Designing a minibinder against a clostridial DUF4364 domain-containing protein

Target (possibly one domain of the protein): MQRHGFIKEQPDIKHLILFCLSLLPFAVKESDLLEVVFIDDGFGYFEYSAAFQDLVKARHIAVVDAGPEKEYLITPRGKELLDMLERDLRQSVRDRAEAAAIGLVRKIRRNSTITTTHVENPDQTYTVTLRISEPDGQTVAAVDMTVFTQRQCSLLEDKFRRNAELIYKKMIEFLLSEPEDGGDSTNANA

Starting binder, 84 residues: MGKIGKIEGYLYIQVYDSYGIRHIFLFEGENPTLEDLEEFAEHPKEYLSEEDFDTLEDAFENVLKKEDKNSEVYKIVKKILENR

The two are predicted to dock like this:
């Protein structure tokens, strides 16, 4: 199977990595960076890893300890290198990287507005809190639910985080809907 | 919380946007002094491009809304925005 990408050589891979980082407004985990960088089929992980490590060693990329996982951002030295690169990336590659970066930023911002927590109660049940907030922290919706096992906590938290907007939309649709499922015969039914 | 610090040969400003996401702006400087911070804040255009301001706008505004007015990060960000 042959590769069909435009980015194949180490200097071009380094250019793409720096370009992608330059599009991101905050430091990111490497796993997040990979989602944006692998928009071209011309190179694989080993070629990427070599280029990335070179950029970190040369201090074009800085490493920040942000908790359980390292985060990365482009440095002023990296931005200078990006500005001095002779050859622009192909427009199609730039467009795809930009779209991927926009998608990633939206994903990270969305995840930051969704809070799931639980606490164990004195009676050994759990209270799970599922919350959607606006960027300024104002609650849009919140639900507290009592469940009986930690496994139930994890399931609710996982499902809510994955489906928060749909859950909220369906809940609002149901709460605002007219009763149409057959319990009231005061009006003509279809 | 926002802060000013050093990382591997760079002075940095760390701020949080309205989503609570951390933004770090790096600029060269190994031993930041109060004079370096004042110079930065008095002449932010020499250090921050329009694109940097666009990227950091939400985070800078969030500092003014939520950070302690006596904190160093608040004072620096306020000065940066005033000299924008």
């Amino acid at each position: 199977m042959q590769r069909h990408g435009f980015i194949k050589e180490q200097p071009d891979i380094k250019h793409l990595i720096l370009f992608c980082l330059s599009l991101l407004p905050f430091a990111v985990k490497e796993s997040d960076l990979l989602e944006v960088v692998f928009i071209d089929d011309g190179f694989g992980y080993f070629e990427y890893s070599a280029a990335f490590q070179d950029l970190v060693k040369a201090r074009h990329i800085a490493v920040v300890d942000a908790g359980p996982e390292k985060e990365y951002l482009i440095t002023p030295r990296g931005k200078e290198l990006l500005d001095m690169l002779e050859r622009d990336l192909r427009q199609s590659v730039r467009d795809r990287a930009e779209a991927a970066a926009i998608g990633l930023v939206r994903k990270i911002r969305r995840n930051s507005t969704i809070t799931t927590t639980h606490v164990e109660n004195p009676d050994q049940t759990y209270t799970v809190t599922l919350r959607i907030s606006e960027p300024d922290g104002q609650t849009v919706a919140a639900v507290d639910m009592t469940v009986f096992t930690q496994r139930q906590c994890s399931l609710l938290e996982d499902k809510f985080r994955r489906n928060a907007e749909l859950i909220y939309k369906k809940m609002i649709e149901f709460l605002l809907s007219e009763p149409e499922d057959g319990g009231d015969s005061t009006n003509a039914n279809a | 919380m926002g802060k000013i610090g050093k990382i591997e040969g760079y002075l940095y400003i760390q701020v949080y946007d309205s989503y609570g996401i951390r933004h770090i702006f790096l600029f060269e400087g190994e031993n930041p002094t109060l004079e370096d911070l004042e110079e930065f804040a008095e002449h932010p255009k020499e250090y921050l491009s329009e694109e940097d301001f666009d990227t950091l706008e939400d985070a800078f505004e969030n500092v003014l809304k939520k950070e302690d007015k006596n904190s160093e990060v608040y004072k620096i960000v306020k000065k940066i925005l005033e000299n924008r």

The site spans target loops bearing Pro25, Phe26 and Pro135, strands bearing Val64 and Leu73, and helices bearing Pro76, Lys79 and Arg109. The binder meets it mainly with its third strand and the preceding loop. All structures and binding changes here are computed, not measured in the lab. Each mutant is made from the best design so far, called the template, and compared with it. Substitutions are always in the binder.

1. Tyr19Gln + His23Ile. Loop residue Tyr19 lies against target Arg109, Thr113 and Pro135, with a backbone hydrogen bond to target Ser112. His23, in the third strand, rests on target Pro25 and Phe26 and hydrogen-bonds to that proline's backbone. Can this mutant out-bind the template in the prediction? Result: No, it falls short, with no reliable placement on the target. Glutamine lacks tyrosine's broad ring and isoleucine's side chain cannot hydrogen-bond, so either loss could be responsible.

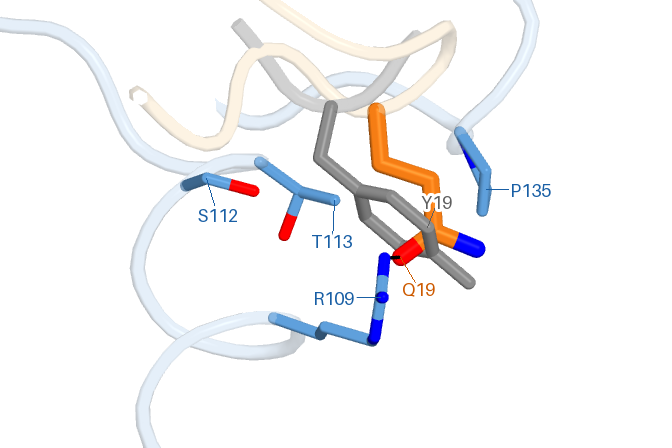
Tyr19Gln beside target Arg109, Ser112, Thr113 and Pro135, with the old side chain gray, the new one orange and target residues blue. Only one of the repeated predictions is pictured each time, with dashes for its possible hydrogen bonds; the text counts only contacts that most of the models share.

2. Leu26Lys. Third-strand Leu26 sits against target Leu73, Thr75 and Pro76. In what direction, if any, would the substitution move predicted binding? Result: Downward, and the binder's position becomes uncertain. This largely nonpolar patch probably accommodates leucine better than a charge that needs water around it.

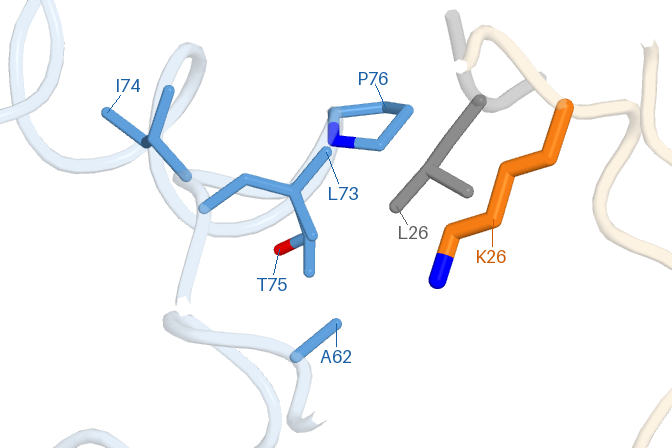
Leu26Lys, laid onto the template's pose, near target Leu73, Thr75 and Pro76.

3. Tyr10Ile + Arg22Gln. Second-strand Tyr10 covers target Thr75 and Pro76, while third-strand Arg22 touches target Ala66 and forms a salt bridge with target Glu71. Is the binder predicted to attach better than before? Result: No, it attaches less well, and no dependable complex emerges. An aromatic ring and a charge disappear together, so their effects cannot be separated.

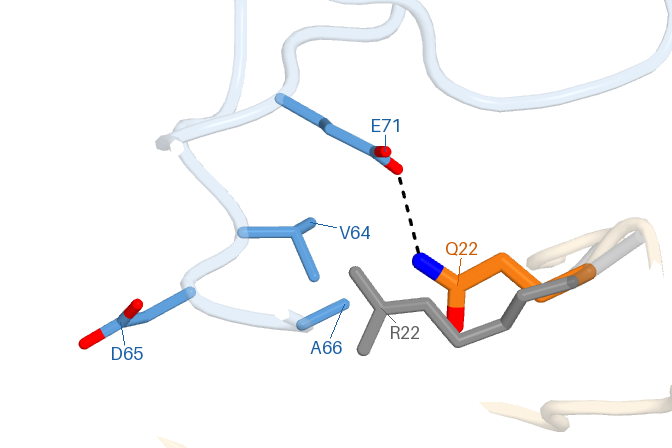
Arg22Gln near target Val64, Ala66 and Glu71.

4. Ser18Gln. Loop residue Ser18 only grazes target Pro135 and Asp136. Can glutamine here be expected to out-bind the template? Result: No, it ties, and serine stays. Gln18 leans on target Pro135 and makes a backbone-to-backbone hydrogen bond with target Asp136, but these added contacts bring no evident benefit.

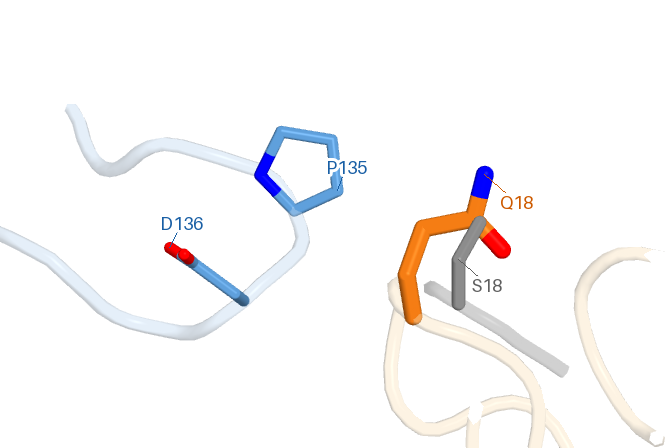
Ser18Gln beside target Pro135 and Asp136.

5. Ile7Glu + Phe27Tyr. First-strand Ile7 rests on target Val64, and third-strand Phe27 has no lasting target contact. Which way, if at all, does modelled binding move? Result: Downward, without a trustworthy pose. A carboxylate is a poor partner for valine, though the added tyrosine hydroxyl could also disturb the binder itself.

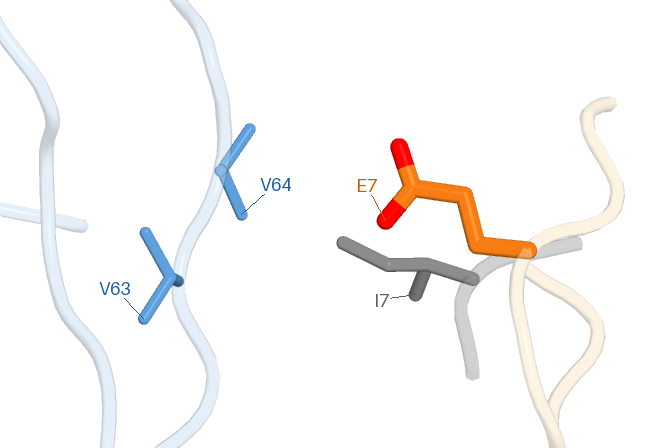
Ile7Glu, laid onto the template's pose, near target Val63 and Val64.

6. Arg22Phe. Arg22 touches target Ala66 and pairs with target Glu71. Could you say whether the binder is predicted to attach better afterward? Result: No, it attaches less well and cannot be placed with confidence. The salt bridge is no longer possible, but the trouble may instead be fitting a bulky, nonpolar ring here.

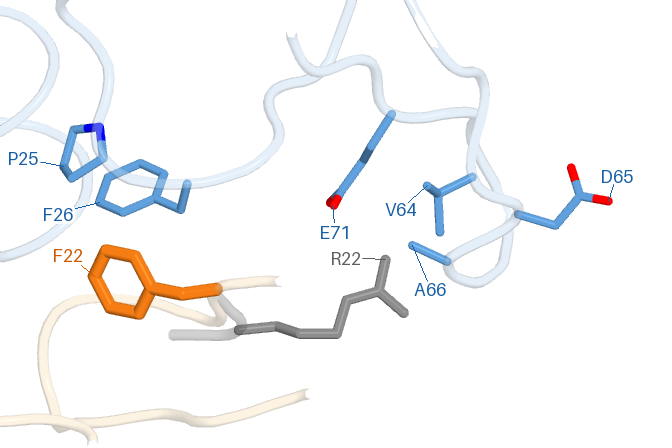
Arg22Phe, laid onto the template's pose, near target Phe26, Ala66 and Glu71.

7. Arg22Met + Ile24Val. Arg22 contacts target Ala66 and Glu71, and Ile24, on the same strand, nestles against target Val64 and Leu73. Can the pair out-bind the template in the model? Result: No, it falls short, leaving the docking unresolved. Valine's shorter reach may loosen the hydrophobic packing, although methionine could equally be the cause.

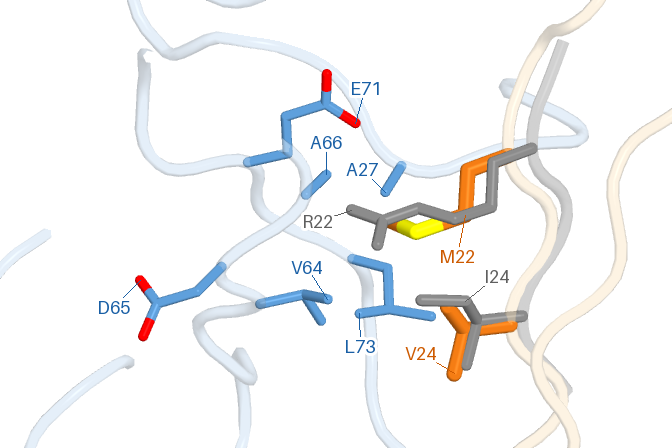
Arg22Met + Ile24Val near target Val64, Ala66, Glu71 and Leu73.

8. Ser18Asp + Phe27Tyr. Ser18 brushes target Pro135 and Asp136, while Phe27 makes no regular contact. In what direction, if any, is binding expected to move? Result: Downward, with no settled binding position. Asp18 might repel target Asp136, but Phe27Tyr also appears in mutant 5 and could account for both declines.

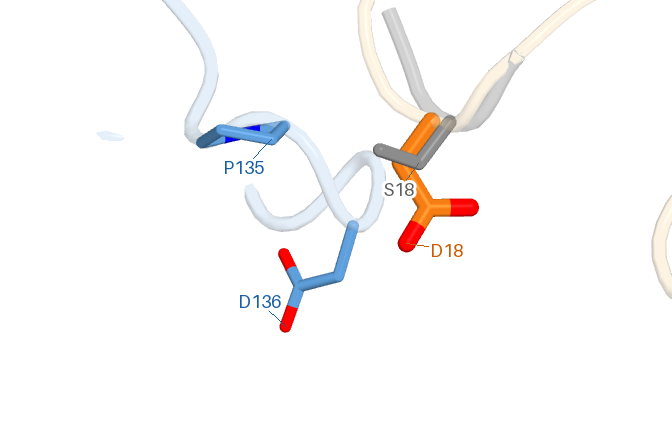
Ser18Asp beside target Pro135 and Asp136.

9. Leu11Ile + Ile24Tyr. Second-strand Leu11 has no persistent target contact, and Ile24 meets target Val64 and Leu73. Is the binder predicted to attach better with these substitutions? Result: Yes, it attaches better, and this mutant becomes the template. Tyr24 lies on target Ala27 and Val64, while Ile11 still makes no consistent contact. Binder Arg22 gains a hydrogen bond to the backbone of target Ala66, and binder Glu8 loses its backbone hydrogen bond to target Arg59. The broad ring plausibly covers this nonpolar surface better, but Ile11 may help from within the fold.

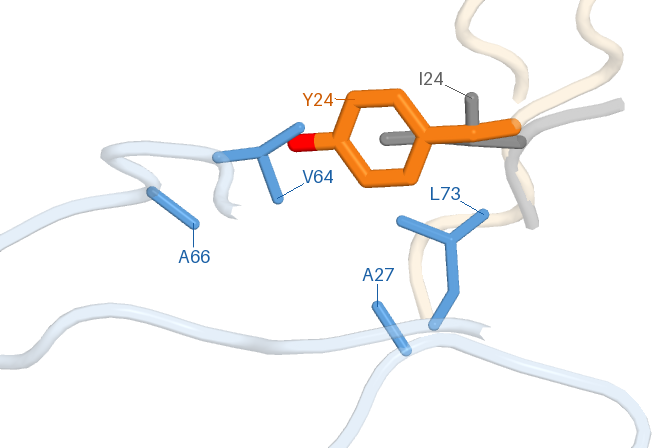
Ile24Tyr near target Ala27, Val64, Ala66 and Leu73.

10. Tyr10His. In the current template, Tyr10 lies on target Thr75 and Pro76 and hydrogen-bonds to the threonine. Can the histidine mutant out-bind it in the prediction? Result: No, it falls far short. His10 still touches both residues but loses the hydrogen bond. Its smaller, more polar ring may also make a poorer cover for this patch.

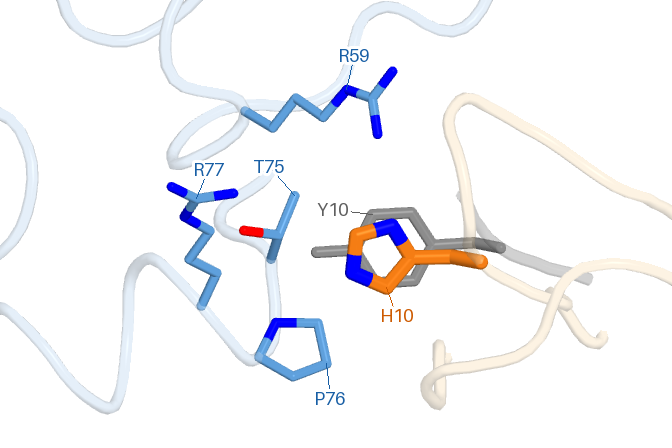
Tyr10His near target Arg59, Thr75, Pro76 and Arg77.

11. Arg22Asp. Arg22 now touches target Ala66, hydrogen-bonds to its backbone and pairs with target Glu71. In what direction, if any, would reversing the charge move computed binding? Result: In neither; it stays about where it was, and arginine is kept. Asp22 loses those interactions and merely skims target Phe26 and Ala27. The salt bridge therefore seems dispensable, perhaps because surface ion pairs compete with water.

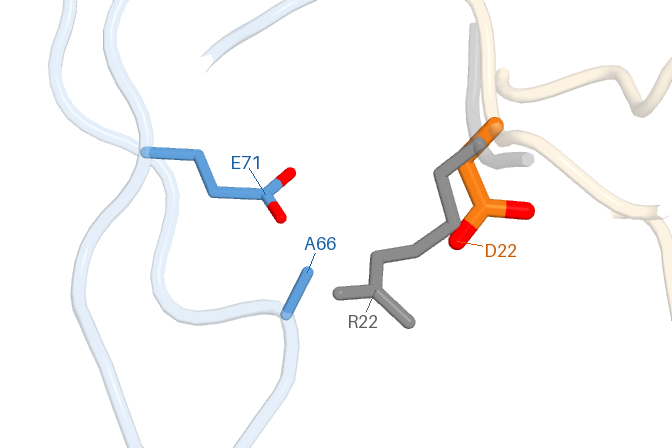
Arg22Asp near target Ala66 and Glu71.

12. Asp52Ala. Asp52, in the second helix, makes only glancing contact with target Lys79 in this template. Would the binder be expected to attach better with alanine? Result: No, it attaches less well. Ala52 has no sustained target contact. Opposite charges attract without close packing, so aspartate may contribute more than its light touch suggests.

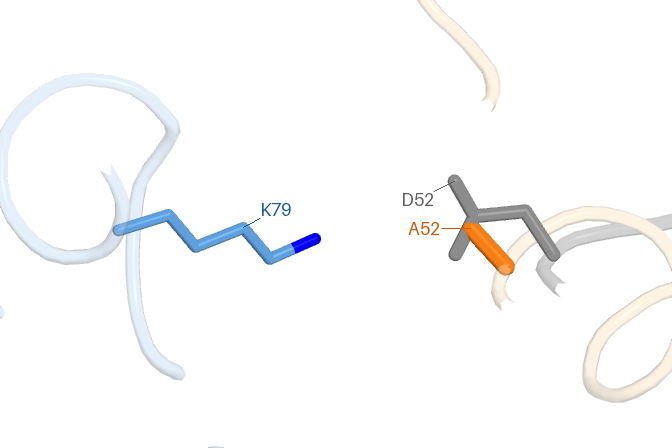
Asp52Ala near target Lys79.

13. Ser18Gly + Arg22Leu. Ser18 now rests on target Pro135, and Arg22 engages target Ala66 and Glu71. Can this mutant out-bind the template in the model? Result: No, it falls far short, and no convincing complex forms. Glycine may slacken the loop carrying binder Tyr19, or leucine may fit poorly, as phenylalanine seemed to. Neither substitution is tested alone.

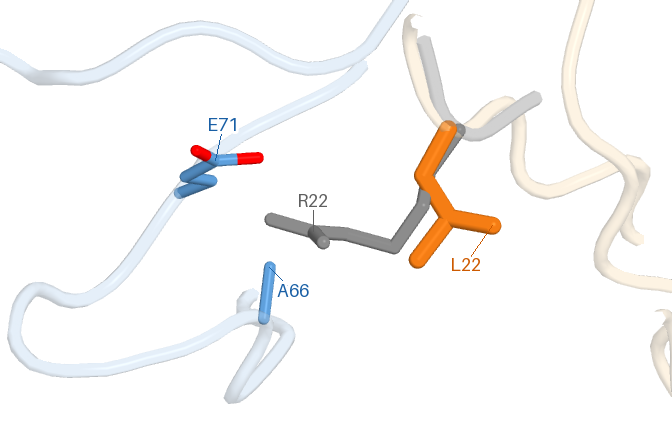
Arg22Leu near target Ala66 and Glu71.

14. Tyr10Phe + Gly29Ala. Tyr10 covers target Thr75 and Pro76 and hydrogen-bonds to the threonine, while loop residue Gly29 has no stable target contact. Which way, if at all, does predicted binding move? Result: Upward, by a large margin, making this the template. Phe10 lies against target Arg59 and Thr75, and Ala29 still has no regular contact. New salt bridges join binder Glu30 to target Arg59 and binder Lys66 to target Asp136. Phenylalanine also lacks the hydrogen bond, suggesting that histidine's problem was size or polarity. Alanine may stiffen its loop, so the credit cannot be assigned to either substitution.

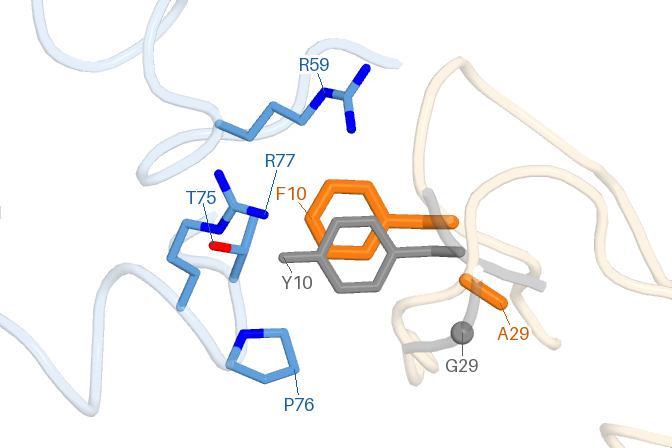
Tyr10Phe + Gly29Ala near target Arg59, Thr75, Pro76 and Arg77.

15. Ser18Val + Asp52Met. In this template, Ser18 shares a backbone-to-backbone hydrogen bond with target Asp136, and Asp52 forms a salt bridge with target Lys79. Is the binder predicted to attach better than before? Result: No, it attaches less well. Val18 keeps the hydrogen bond and adds contact with target Pro135, whereas Met52 hardly reaches the lysine. The lost charge is the likelier cause, consistent with Asp52Ala, though valine may contribute.

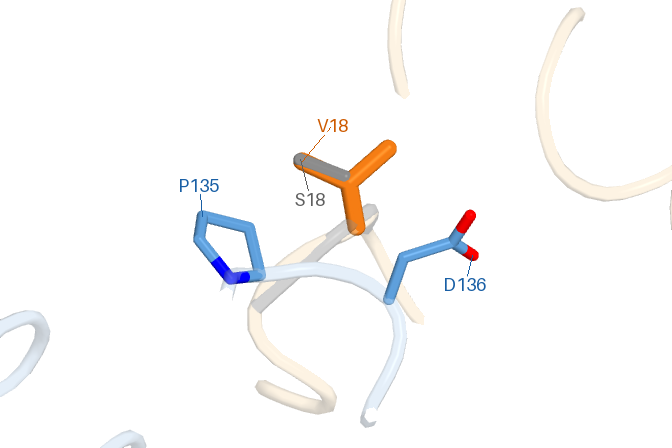
Ser18Val beside target Pro135 and Asp136.

16. Arg22Pro. Arg22 rests on target Ala66 and pairs with target Glu71. Can the proline mutant be expected to out-bind the template? Result: Yes, it can, and it is carried forward. Pro22 only brushes target Phe26. Binder Phe10 gains contact with target Pro76, while binder Lys66 loses its salt bridge to target Asp136. These contacts do not readily explain the gain; proline may hold the strand in a favorable shape.

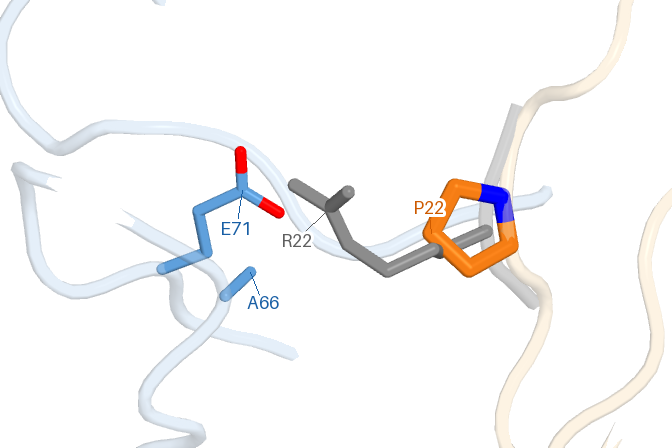
Arg22Pro near target Ala66 and Glu71.

The best design overall is mutant 16, carrying Tyr10Phe + Leu11Ile + Arg22Pro + Ile24Tyr + Gly29Ala. Its interface is modelled with confidence, and its predicted binding is far better than the starting binder's.

Final sequence: MGKIGKIEGFIYIQVYDSYGIPHYFLFEAENPTLEDLEEFAEHPKEYLSEEDFDTLEDAFENVLKKEDKNSEVYKIVKKILENR

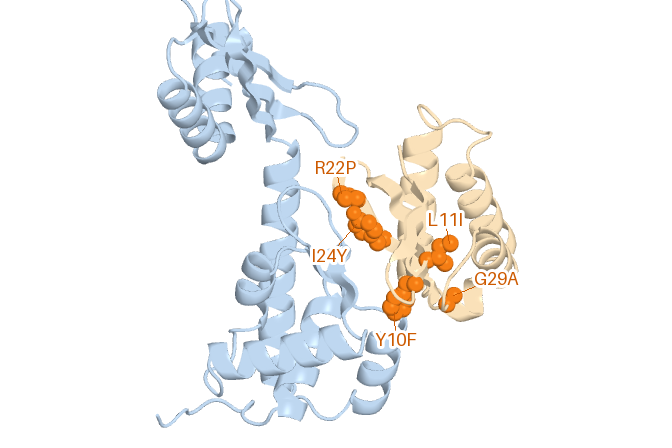
The whole final complex, with the target pale blue, the binder pale orange and side chains that differ from the start as orange spheres.

For this target, the predictions favor hydrophobic and aromatic packing. Binder Leu26 covers target Leu73, Thr75 and Pro76, Phe10 lies on target Arg59, Thr75 and Pro76, and Tyr24 on target Ala27 and Val64. Both rings arrived with a partner substitution, so Ile11 and Ala29 are worth keeping too. Binder Tyr19 and Ile21 pack around target Arg109, and His23 hydrogen-bonds to the backbone of target Pro25, though none is tested alone.

Acidic side chains complement the target's positive charges. Binder Asp52 facing target Lys79 has the most direct support, while binder Glu8 and Glu30 pair with target Arg59, and binder Glu28 with target Arg77. At binder position 22, compact proline is favored and no salt bridge seems necessary; at position 18, nothing tried improves on serine.

The predictions argue against lysine at binder position 26, histidine at 10, a neutral residue at 52 and phenylalanine, or possibly any large hydrophobic side chain, at 22.